The target is a KTSC domain-containing protein from Bacillota.

Target sequence: MSLTRITWEEFDTFEKIESPKGYDFRTHEGKYYTFGEFGVASVRRIFEINPSDFNEYLLGRRTASEIDFKAETNRWPPTEEEKKASEKRFIEESPTSLSDLPETRDLFTKEELEKLIPIAEQMWIDWRGKLPDDYVSPLK

Starting nanobody, numbered sequentially along its chain: EVKLVESGGGLVQPGGSLRLSCAASGSTFPLYVMGWYRQTPGKQRDLVADISLGGLTLYGDSVKGRFTISRDNTKNTVYLQMNSLKPEDTAVYYCYGLLRIPDMYWGQGTQVTVSS

This is the structural model for those sequences.
Amino acid sequence: MSLTRITWEEFDTFEKIESPKGYDFRTHEGKYYTFGEFGVASVRRIFEINPSDFNEYLLGRRTASEIDFKAETNRWPPTEEEKKASEKRFIEESPTSLSDLPETRDLFTKEELEKLIPIAEQMWIDWRGKLPDDYVSPLK
Amino acid sequence: EVKLVESGGGLVQPGGSLRLSCAASGSTFPLYVMGWYRQTPGKQRDLVADISLGGLTLYGDSVKGRFTISRDNTKNTVYLQMNSLKPEDTAVYYCYGLLRIPDMYWGQGTQVTVSS
């Protein structure tokens, strides 16, 4: 359970728990609370923190940032490997960024780039009618 | 959901300058292309300028040399510096963003009026 009926006025009265700057953990009647953003509009909301998750914070196994993320989304933050895999799939579906962002190419093998760069170039041509005048293929 | 918020439009005299801004939010990944179209009543939208994450730019012929597009990738914000404004630059200016082809998003538009 993450979202609450707690008002901001009530939240401000709850007992503070020591936290890093920029975080605000509270306890009241044996429960734990924080605030975070809800939805794509970034509206601030008060969330109840799962007690077993908060225990991981108290034991030093999770950071305040991870607790906020978990309370808002009901999932732990993705690992670096999960982030890279997600980014790789995102680029494969529409690979235009490979044409002008060298750092995106690091997610791919040379064999993969040889297949994807021509697709990216054709997508530029289909979308704008031509490649940019100063474009140089990353494969050359 | 991706949201684009424009600012900086207004009324200016011929020869004057304006700076438009457009901030993007609501996307896990940065918008690959950000830019501006403009529209006068009864006409289709015309490209003003756009810029890719890698810095590749395209300008409409009528604005080359007078307008400069730039972006701050850390703020997901695109800027349009408009100098030497002419009455024919009067239009509603729409921010747009391309997350990836074909996922395009549009702002609400901001009015630019160039009149003495």
């Amino acid at each position: 359970m993450s979202l609450t009926r707690i008002t901001w006025e009530e939240f401000d009265t709850f007992e503070k728990i020591e936290s890093p700057k920029g975080y605000d953990f509270r306890t009241h009647e044996g429960k734990y609370y924080t605030f975070g953003e809800f939805g794509v509009a970034s509206v601030r909301r008060i969330f109840e923190i799962n007690p077993s998750d908060f225990n991981e914070y108290l034991l030093g196994r999770r950071t305040a940032s991870e607790i906020d993320f978990k309370a808002e989304t009901n999932r732990w933050p993705p690992t670096e490997e999960e982030k890279k895999a997600s980014e790789k799939r995102f680029i494969e579906e529409s690979p235009t960024s490979l044409s002008d962002l060298p750092e995106t190419r690091d997610l791919f093998t040379k064999e993969e780039l040889e297949k994807l760069i021509p697709i990216a170039e054709q997508m530029w041509i289909d979308w704008r009618g031509k490649l940019p005048d100063d474009y140089v293929s990353p494969l050359k | 959901e991706v949201k684009l918020v424009e600012s900086g439009g207004g009324l200016v005299q011929p020869g004057g300058s304006l700076r438009l801004s457009c901030a993007a939010s609501g996307s896990t990944f940065p918008l690959y292309v950000m830019g501006w179209y403009r529209q006068t009543p009864g006409k289709q939208r015309d490209l003003v300028a756009d810029i890719s994450l890698g810095g590749l730019t395209l300008y409409g012929d009528s604005v080359k040399g007078r307008f400069t597009i730039s972006r701050d990738n850390t703020k997901n914000t695109v800027y349009l510096q408009m100098n030497s404004l002419k009455p024919e630059d009067t239009a509603v200016y729409y921010c747009y963003g391309l997350l990836r082809i074909p996922d395009m998003y549009w702002g609400q538009g901001t009015q630019v009026t160039v009149s003495s």

Every structure and binding outcome described here is computed, and none has been measured.

Were the binder to take on Phe29Arg, in CDR1, the predicted result would be a large improvement in binding. Phe29 rests against target Ser86, Glu87 and Phe90. Arginine still reaches Phe90 and adds a salt bridge to the helical Glu87, so the gain plausibly comes from giving that carboxylate a charged partner. Elsewhere, binder Tyr37 and Leu47 engage target Arg128 and binder Leu56 meets target Asp134, while binder Leu99 draws back from Phe90. This variant becomes the working design.

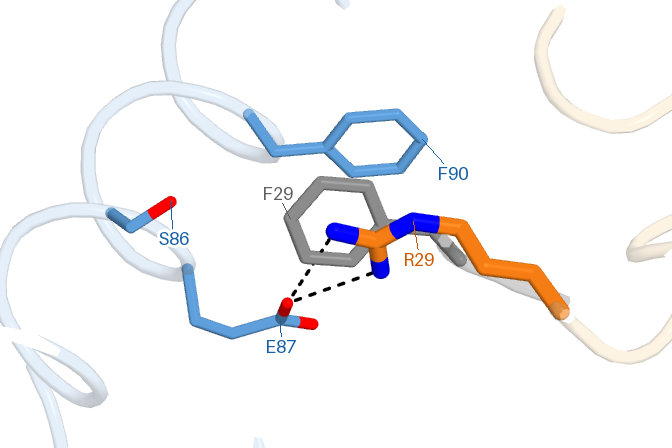
Phe29Arg beside target Ser86, Glu87 and Phe90, with the old side chain in gray, the new one in orange and target residues in blue. In every panel, a dashed line is a polar contact in that particular model; the text counts only contacts that most of the models share.

The second trial assesses Ser52Pro, in CDR2; the variant is predicted to bind less strongly than the working design. Ser52 hydrogen-bonds to Asp100, in a target loop, and lies against target Trp124. Proline keeps the tryptophan contact but has no hydrogen-bond donor, a likely reason for the decline. Binder Val33 also loses target Trp127, and binder Tyr37 and Leu47 release target Arg128. Serine stays.

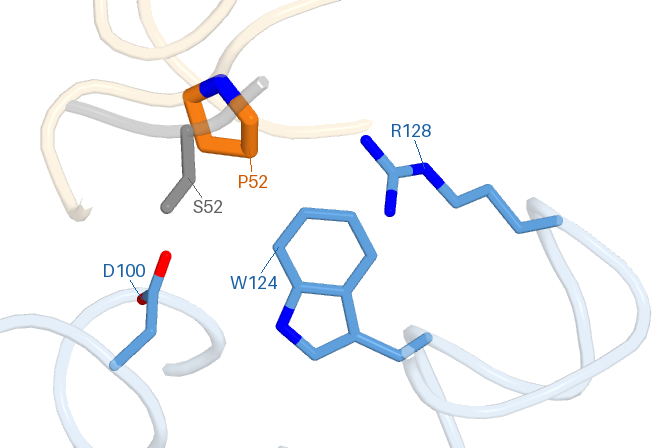
Ser52Pro with target Asp100, Trp124 and Arg128.

For the Leu58Arg variant, also altered in CDR2, the modelled interface binds worse. Leu58 lies across target Arg128, Lys130 and Pro132. Arginine retains only Arg128 and places its own positive charge nearby, which suggests repulsion. The backbone hydrogen bonds from binder Thr57 and Tyr59 to target Asp133 disappear as well, and the substitution is dropped.

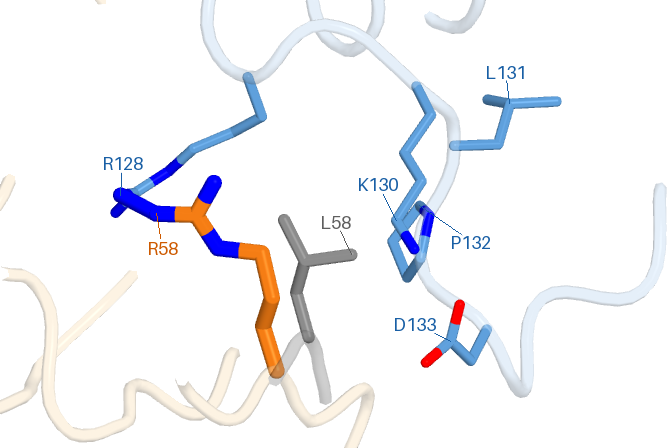
Leu58Arg with target Arg128, Lys130, Pro132 and Asp133.

Were Val33Tyr introduced into CDR1, the expected result would be a loss of binding. Valine sits against target Trp127, whereas tyrosine meets Trp124 instead. Binder Tyr32 then loses Trp124, binder Tyr96 loses Trp127 and binder Leu47 loses target Arg128. The larger ring appears to unsettle its neighbors, and new contacts from CDR3 to target Phe90 and Met123 do not compensate. Val33 is retained.

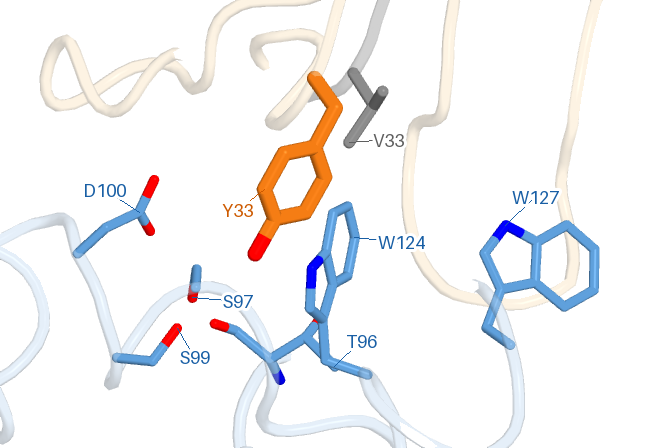
Val33Tyr near target Asp100, Trp124 and Trp127.

The next trial assesses Leu99Met, in CDR3; the variant is predicted to bind about as strongly as the working design. Leucine only grazes target Phe90, and methionine finds no lasting partner. Binder Ile101 loses its backbone hydrogen bond to target Ser94, while binder Val33 and Pro102 gain contacts with target Trp124 and Trp127, respectively. These shifts may offset one another, and the working design is unchanged.

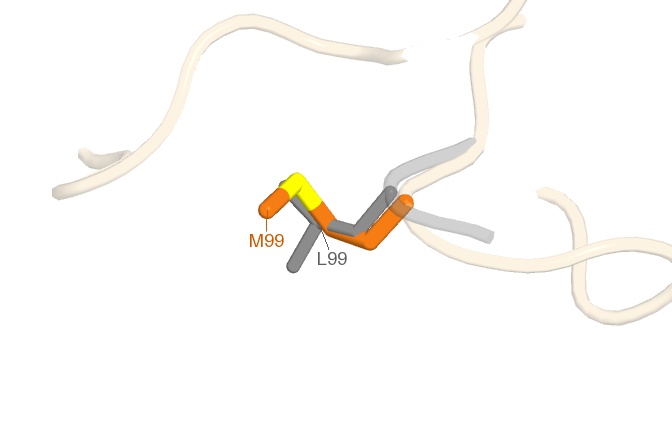
Leu99Met, with no target residue close enough to be drawn.

For the variant combining Tyr32Phe, Ser52Ala and Arg100Tyr, one in each CDR, the computed interface binds far worse. No reliable bound arrangement emerges, so only the old contacts can be interpreted. Tyr32 hydrogen-bonds to target Asp100 and the backbone of Thr96, and nestles among target Ser97, Leu101 and Trp124. Binder Arg100 forms a salt bridge with target Glu93, hydrogen-bonds to the Phe90 backbone and leans on Phe90 and Ser94. The trial removes the hydroxyls at binder positions 32 and 52 together with the charge at 100, so their effects cannot be separated. None is kept.

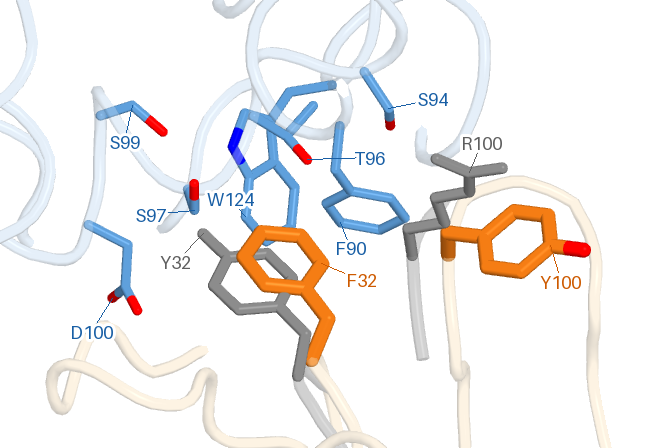
Tyr32Phe and Arg100Tyr with target Phe90, Ser94, Thr96, Asp100 and Trp124.

Were the binder to take on Arg100Lys alone, the predicted result would be essentially no change in binding. Lysine preserves the salt bridge to target Glu93 and the contacts with Phe90 and Ser94, giving up the hydrogen bond to the Phe90 backbone. A long, positively charged side chain therefore seems to matter more than that bond. Arginine stays in the working design.

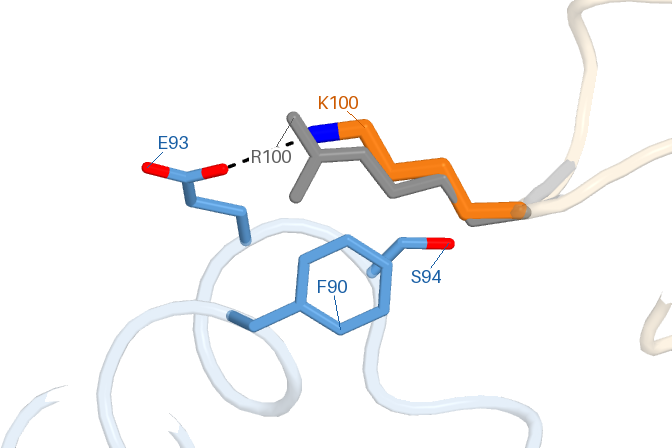
Arg100Lys with target Phe90, Glu93 and Ser94.

Binding is next assessed for Ser52Phe and Leu53Ile in CDR2, together with Arg100Phe; the variant is predicted to bind far less strongly, and its placement on the target is uncertain. The phenylalanines can replace neither the serine's hydrogen bond to target Asp100 nor the arginine's salt bridge to target Glu93. Isoleucine also reshapes the side chain that touches target Leu101. Any of these could contribute, and all are discarded.

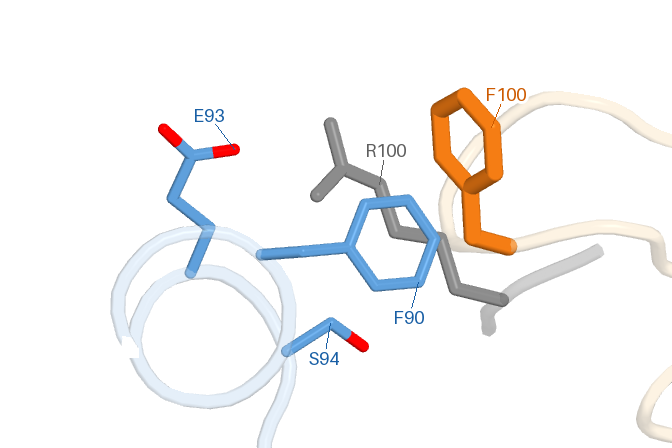
Arg100Phe, laid onto the earlier design's pose, with target Phe90, Glu93 and Ser94.

For the variant carrying Asp50Tyr, Ser52His and Arg100Val, the modelled interface binds far worse. Binder Asp50, in CDR2, normally pairs with target Arg128, so this trial removes that salt bridge as well as the one to target Glu93, and puts a bulkier residue beside target Asp100. Lost charge pairing is a reasonable explanation, but there is no dependable model of the complex to test it against. The working design stands.

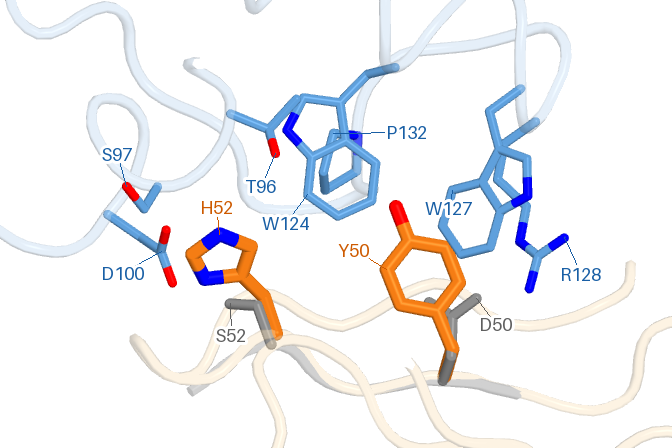
Asp50Tyr and Ser52His, laid onto the earlier design's pose, with target Asp100, Trp124, Trp127 and Arg128.

Were Gly54Leu made in CDR2, the expected result would be a large loss of binding. The backbone of Gly54 hydrogen-bonds to target Asp100, whereas the leucine variant settles into no convincing position. A side chain here may crowd the target loop, or the binder may need a backbone conformation that glycine adopts most easily. Glycine is retained.

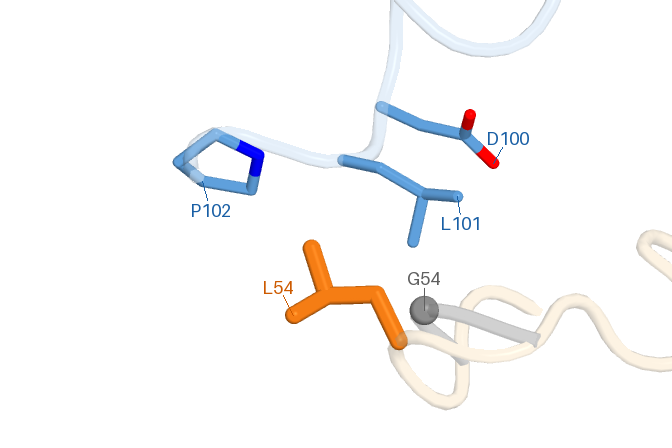
Gly54Leu beside target Asp100, Leu101 and Pro102.

The adjacent CDR2 substitution Gly55Tyr is assessed next; the variant is predicted to bind about as strongly as the working design. Glycine and tyrosine alike only brush target Asp100 and Asp134. The position apparently has room for a ring but offers it little to grip, and the substitution is not adopted.

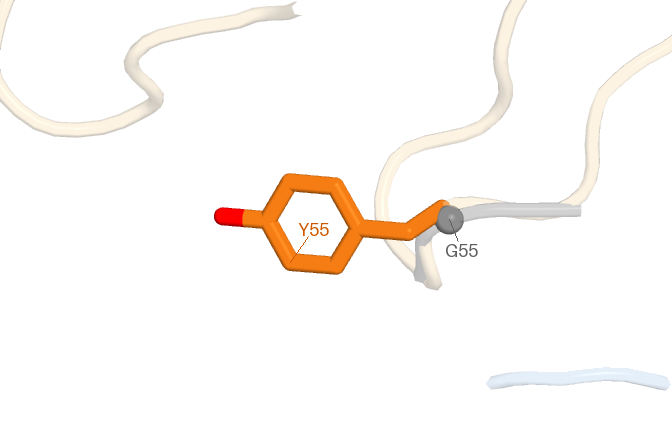
Gly55Tyr, with no target residue close enough to be drawn.

For the variant with Tyr32Arg, Leu56Ile and Arg100Lys, the computed interface binds far worse, and no trustworthy complex is obtained. Arginine replaces the aromatic ring set among target Thr96, Ser97 and Trp124. Isoleucine alters a CDR2 side chain that spans target Ser99, Asp100, Pro132, Asp134 and Tyr135. Because Arg100Lys is tolerated alone, suspicion falls on the other substitutions or on the combination. All three are set aside.

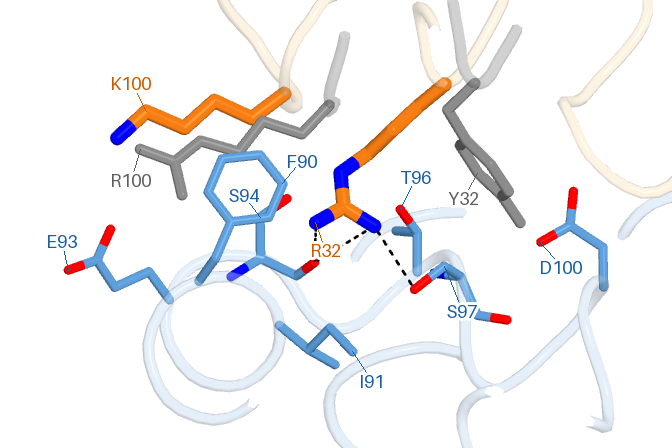
Tyr32Arg and Arg100Lys with target Phe90, Glu93, Ser94, Thr96, Ser97 and Asp100.

Were the binder to take on Gly54Arg, the predicted result would be a large loss of binding. The glycine's backbone bond to target Asp100 again gives way to an uncertain placement, even though arginine could in principle pair with that aspartate. Since hydrophobic and charged replacements fare alike, space or backbone geometry is the likelier constraint. Gly54 stays.

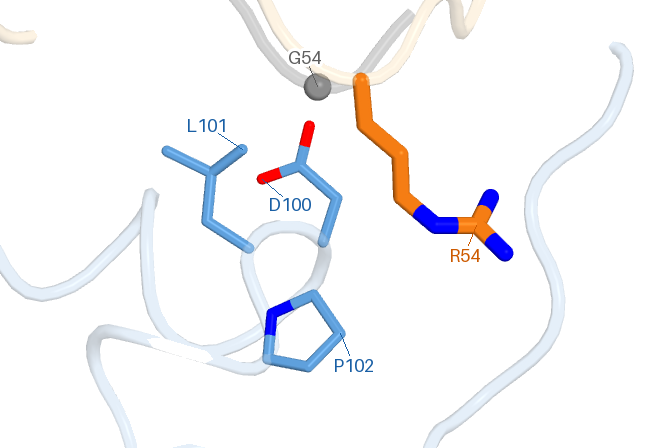
Gly54Arg beside target Asp100, Leu101 and Pro102.

Binding is then assessed for Leu99Ile, in CDR3; the variant is predicted to bind more strongly than the working design. Both side chains merely skim target Phe90, so the contacts do not explain the gain. Isoleucine branches closer to the backbone than leucine or methionine and might steady the loop, but this is conjecture. The substitution is carried forward.

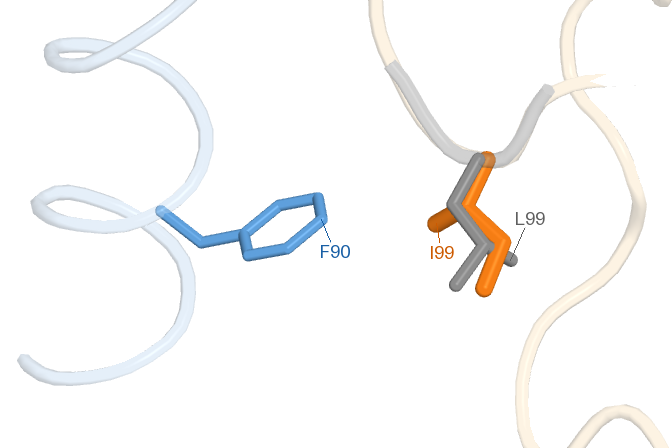
Leu99Ile with target Phe90.

For the variant combining Ser52Thr in CDR2 with Leu98Val and Ile101Val in CDR3, the modelled interface binds better. Threonine preserves the hydrogen bond to target Asp100 and lies against Trp124. Val98 meets target Trp127, as leucine does. Val101 gives up Trp124 but keeps Trp127, Thr96 and the backbone bond to Ser94 on the target. Binder Tyr96 now packs against target Arg128, and binder Pro102 against Trp127. The smaller CDR3 side chains may permit a closer fit, although no single substitution can be credited. All three are kept.

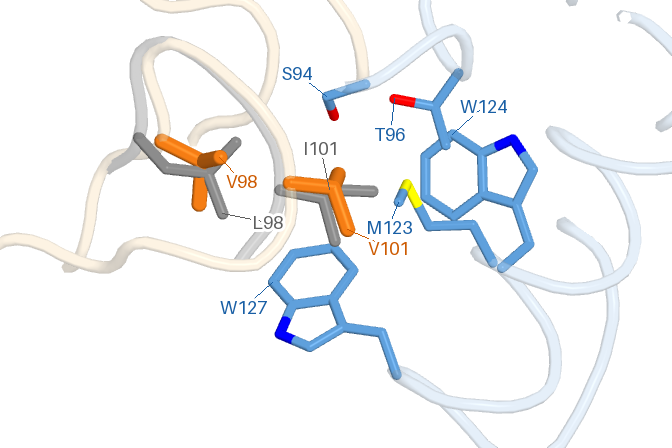
Ile101Val and Leu98Val with target Ser94, Thr96, Met123, Trp124 and Trp127.

The best design overall carries Phe29Arg, Ser52Thr, Leu98Val, Leu99Ile and Ile101Val. It is predicted to bind far better than the starting nanobody, with moderate confidence in the modelled interface.

Final sequence: EVKLVESGGGLVQPGGSLRLSCAASGSTRPLYVMGWYRQTPGKQRDLVADITLGGLTLYGDSVKGRFTISRDNTKNTVYLQMNSLKPEDTAVYYCYGVIRVPDMYWGQGTQVTVSS

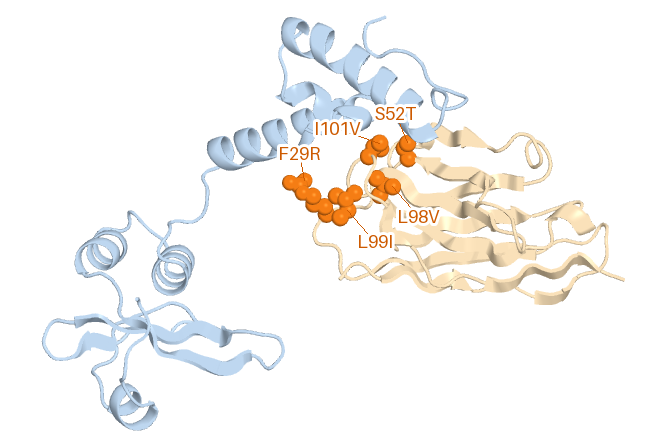
The final complex, with the target in pale blue, the binder in pale orange and the side chains that differ from the start as orange spheres.

Against this target, the predictions favor complementary charges around a closely fitted aromatic surface. Target Glu87 and Glu93 are well served by arginine at binder position 29 and arginine or lysine at 100. Target Arg128 is met by binder Asp50, Tyr37 and Tyr96, with uncharged Leu58 alongside. Around target Asp100, the preferred arrangement is binder Tyr32, a small hydroxyl-bearing residue at 52 and glycine at 54, while binder Leu56 and the backbone at 57 and 59 hold the target loop from Pro132 to Tyr135. Target Trp127 suits compact hydrophobic residues, such as valine at binder positions 33, 98 and 101, and isoleucine is favored at 99 for reasons that remain unclear. The predictions argue against arginine at 58, a large ring at 33, proline at 52, bulky side chains at 54, and combinations that strip several polar anchors at once.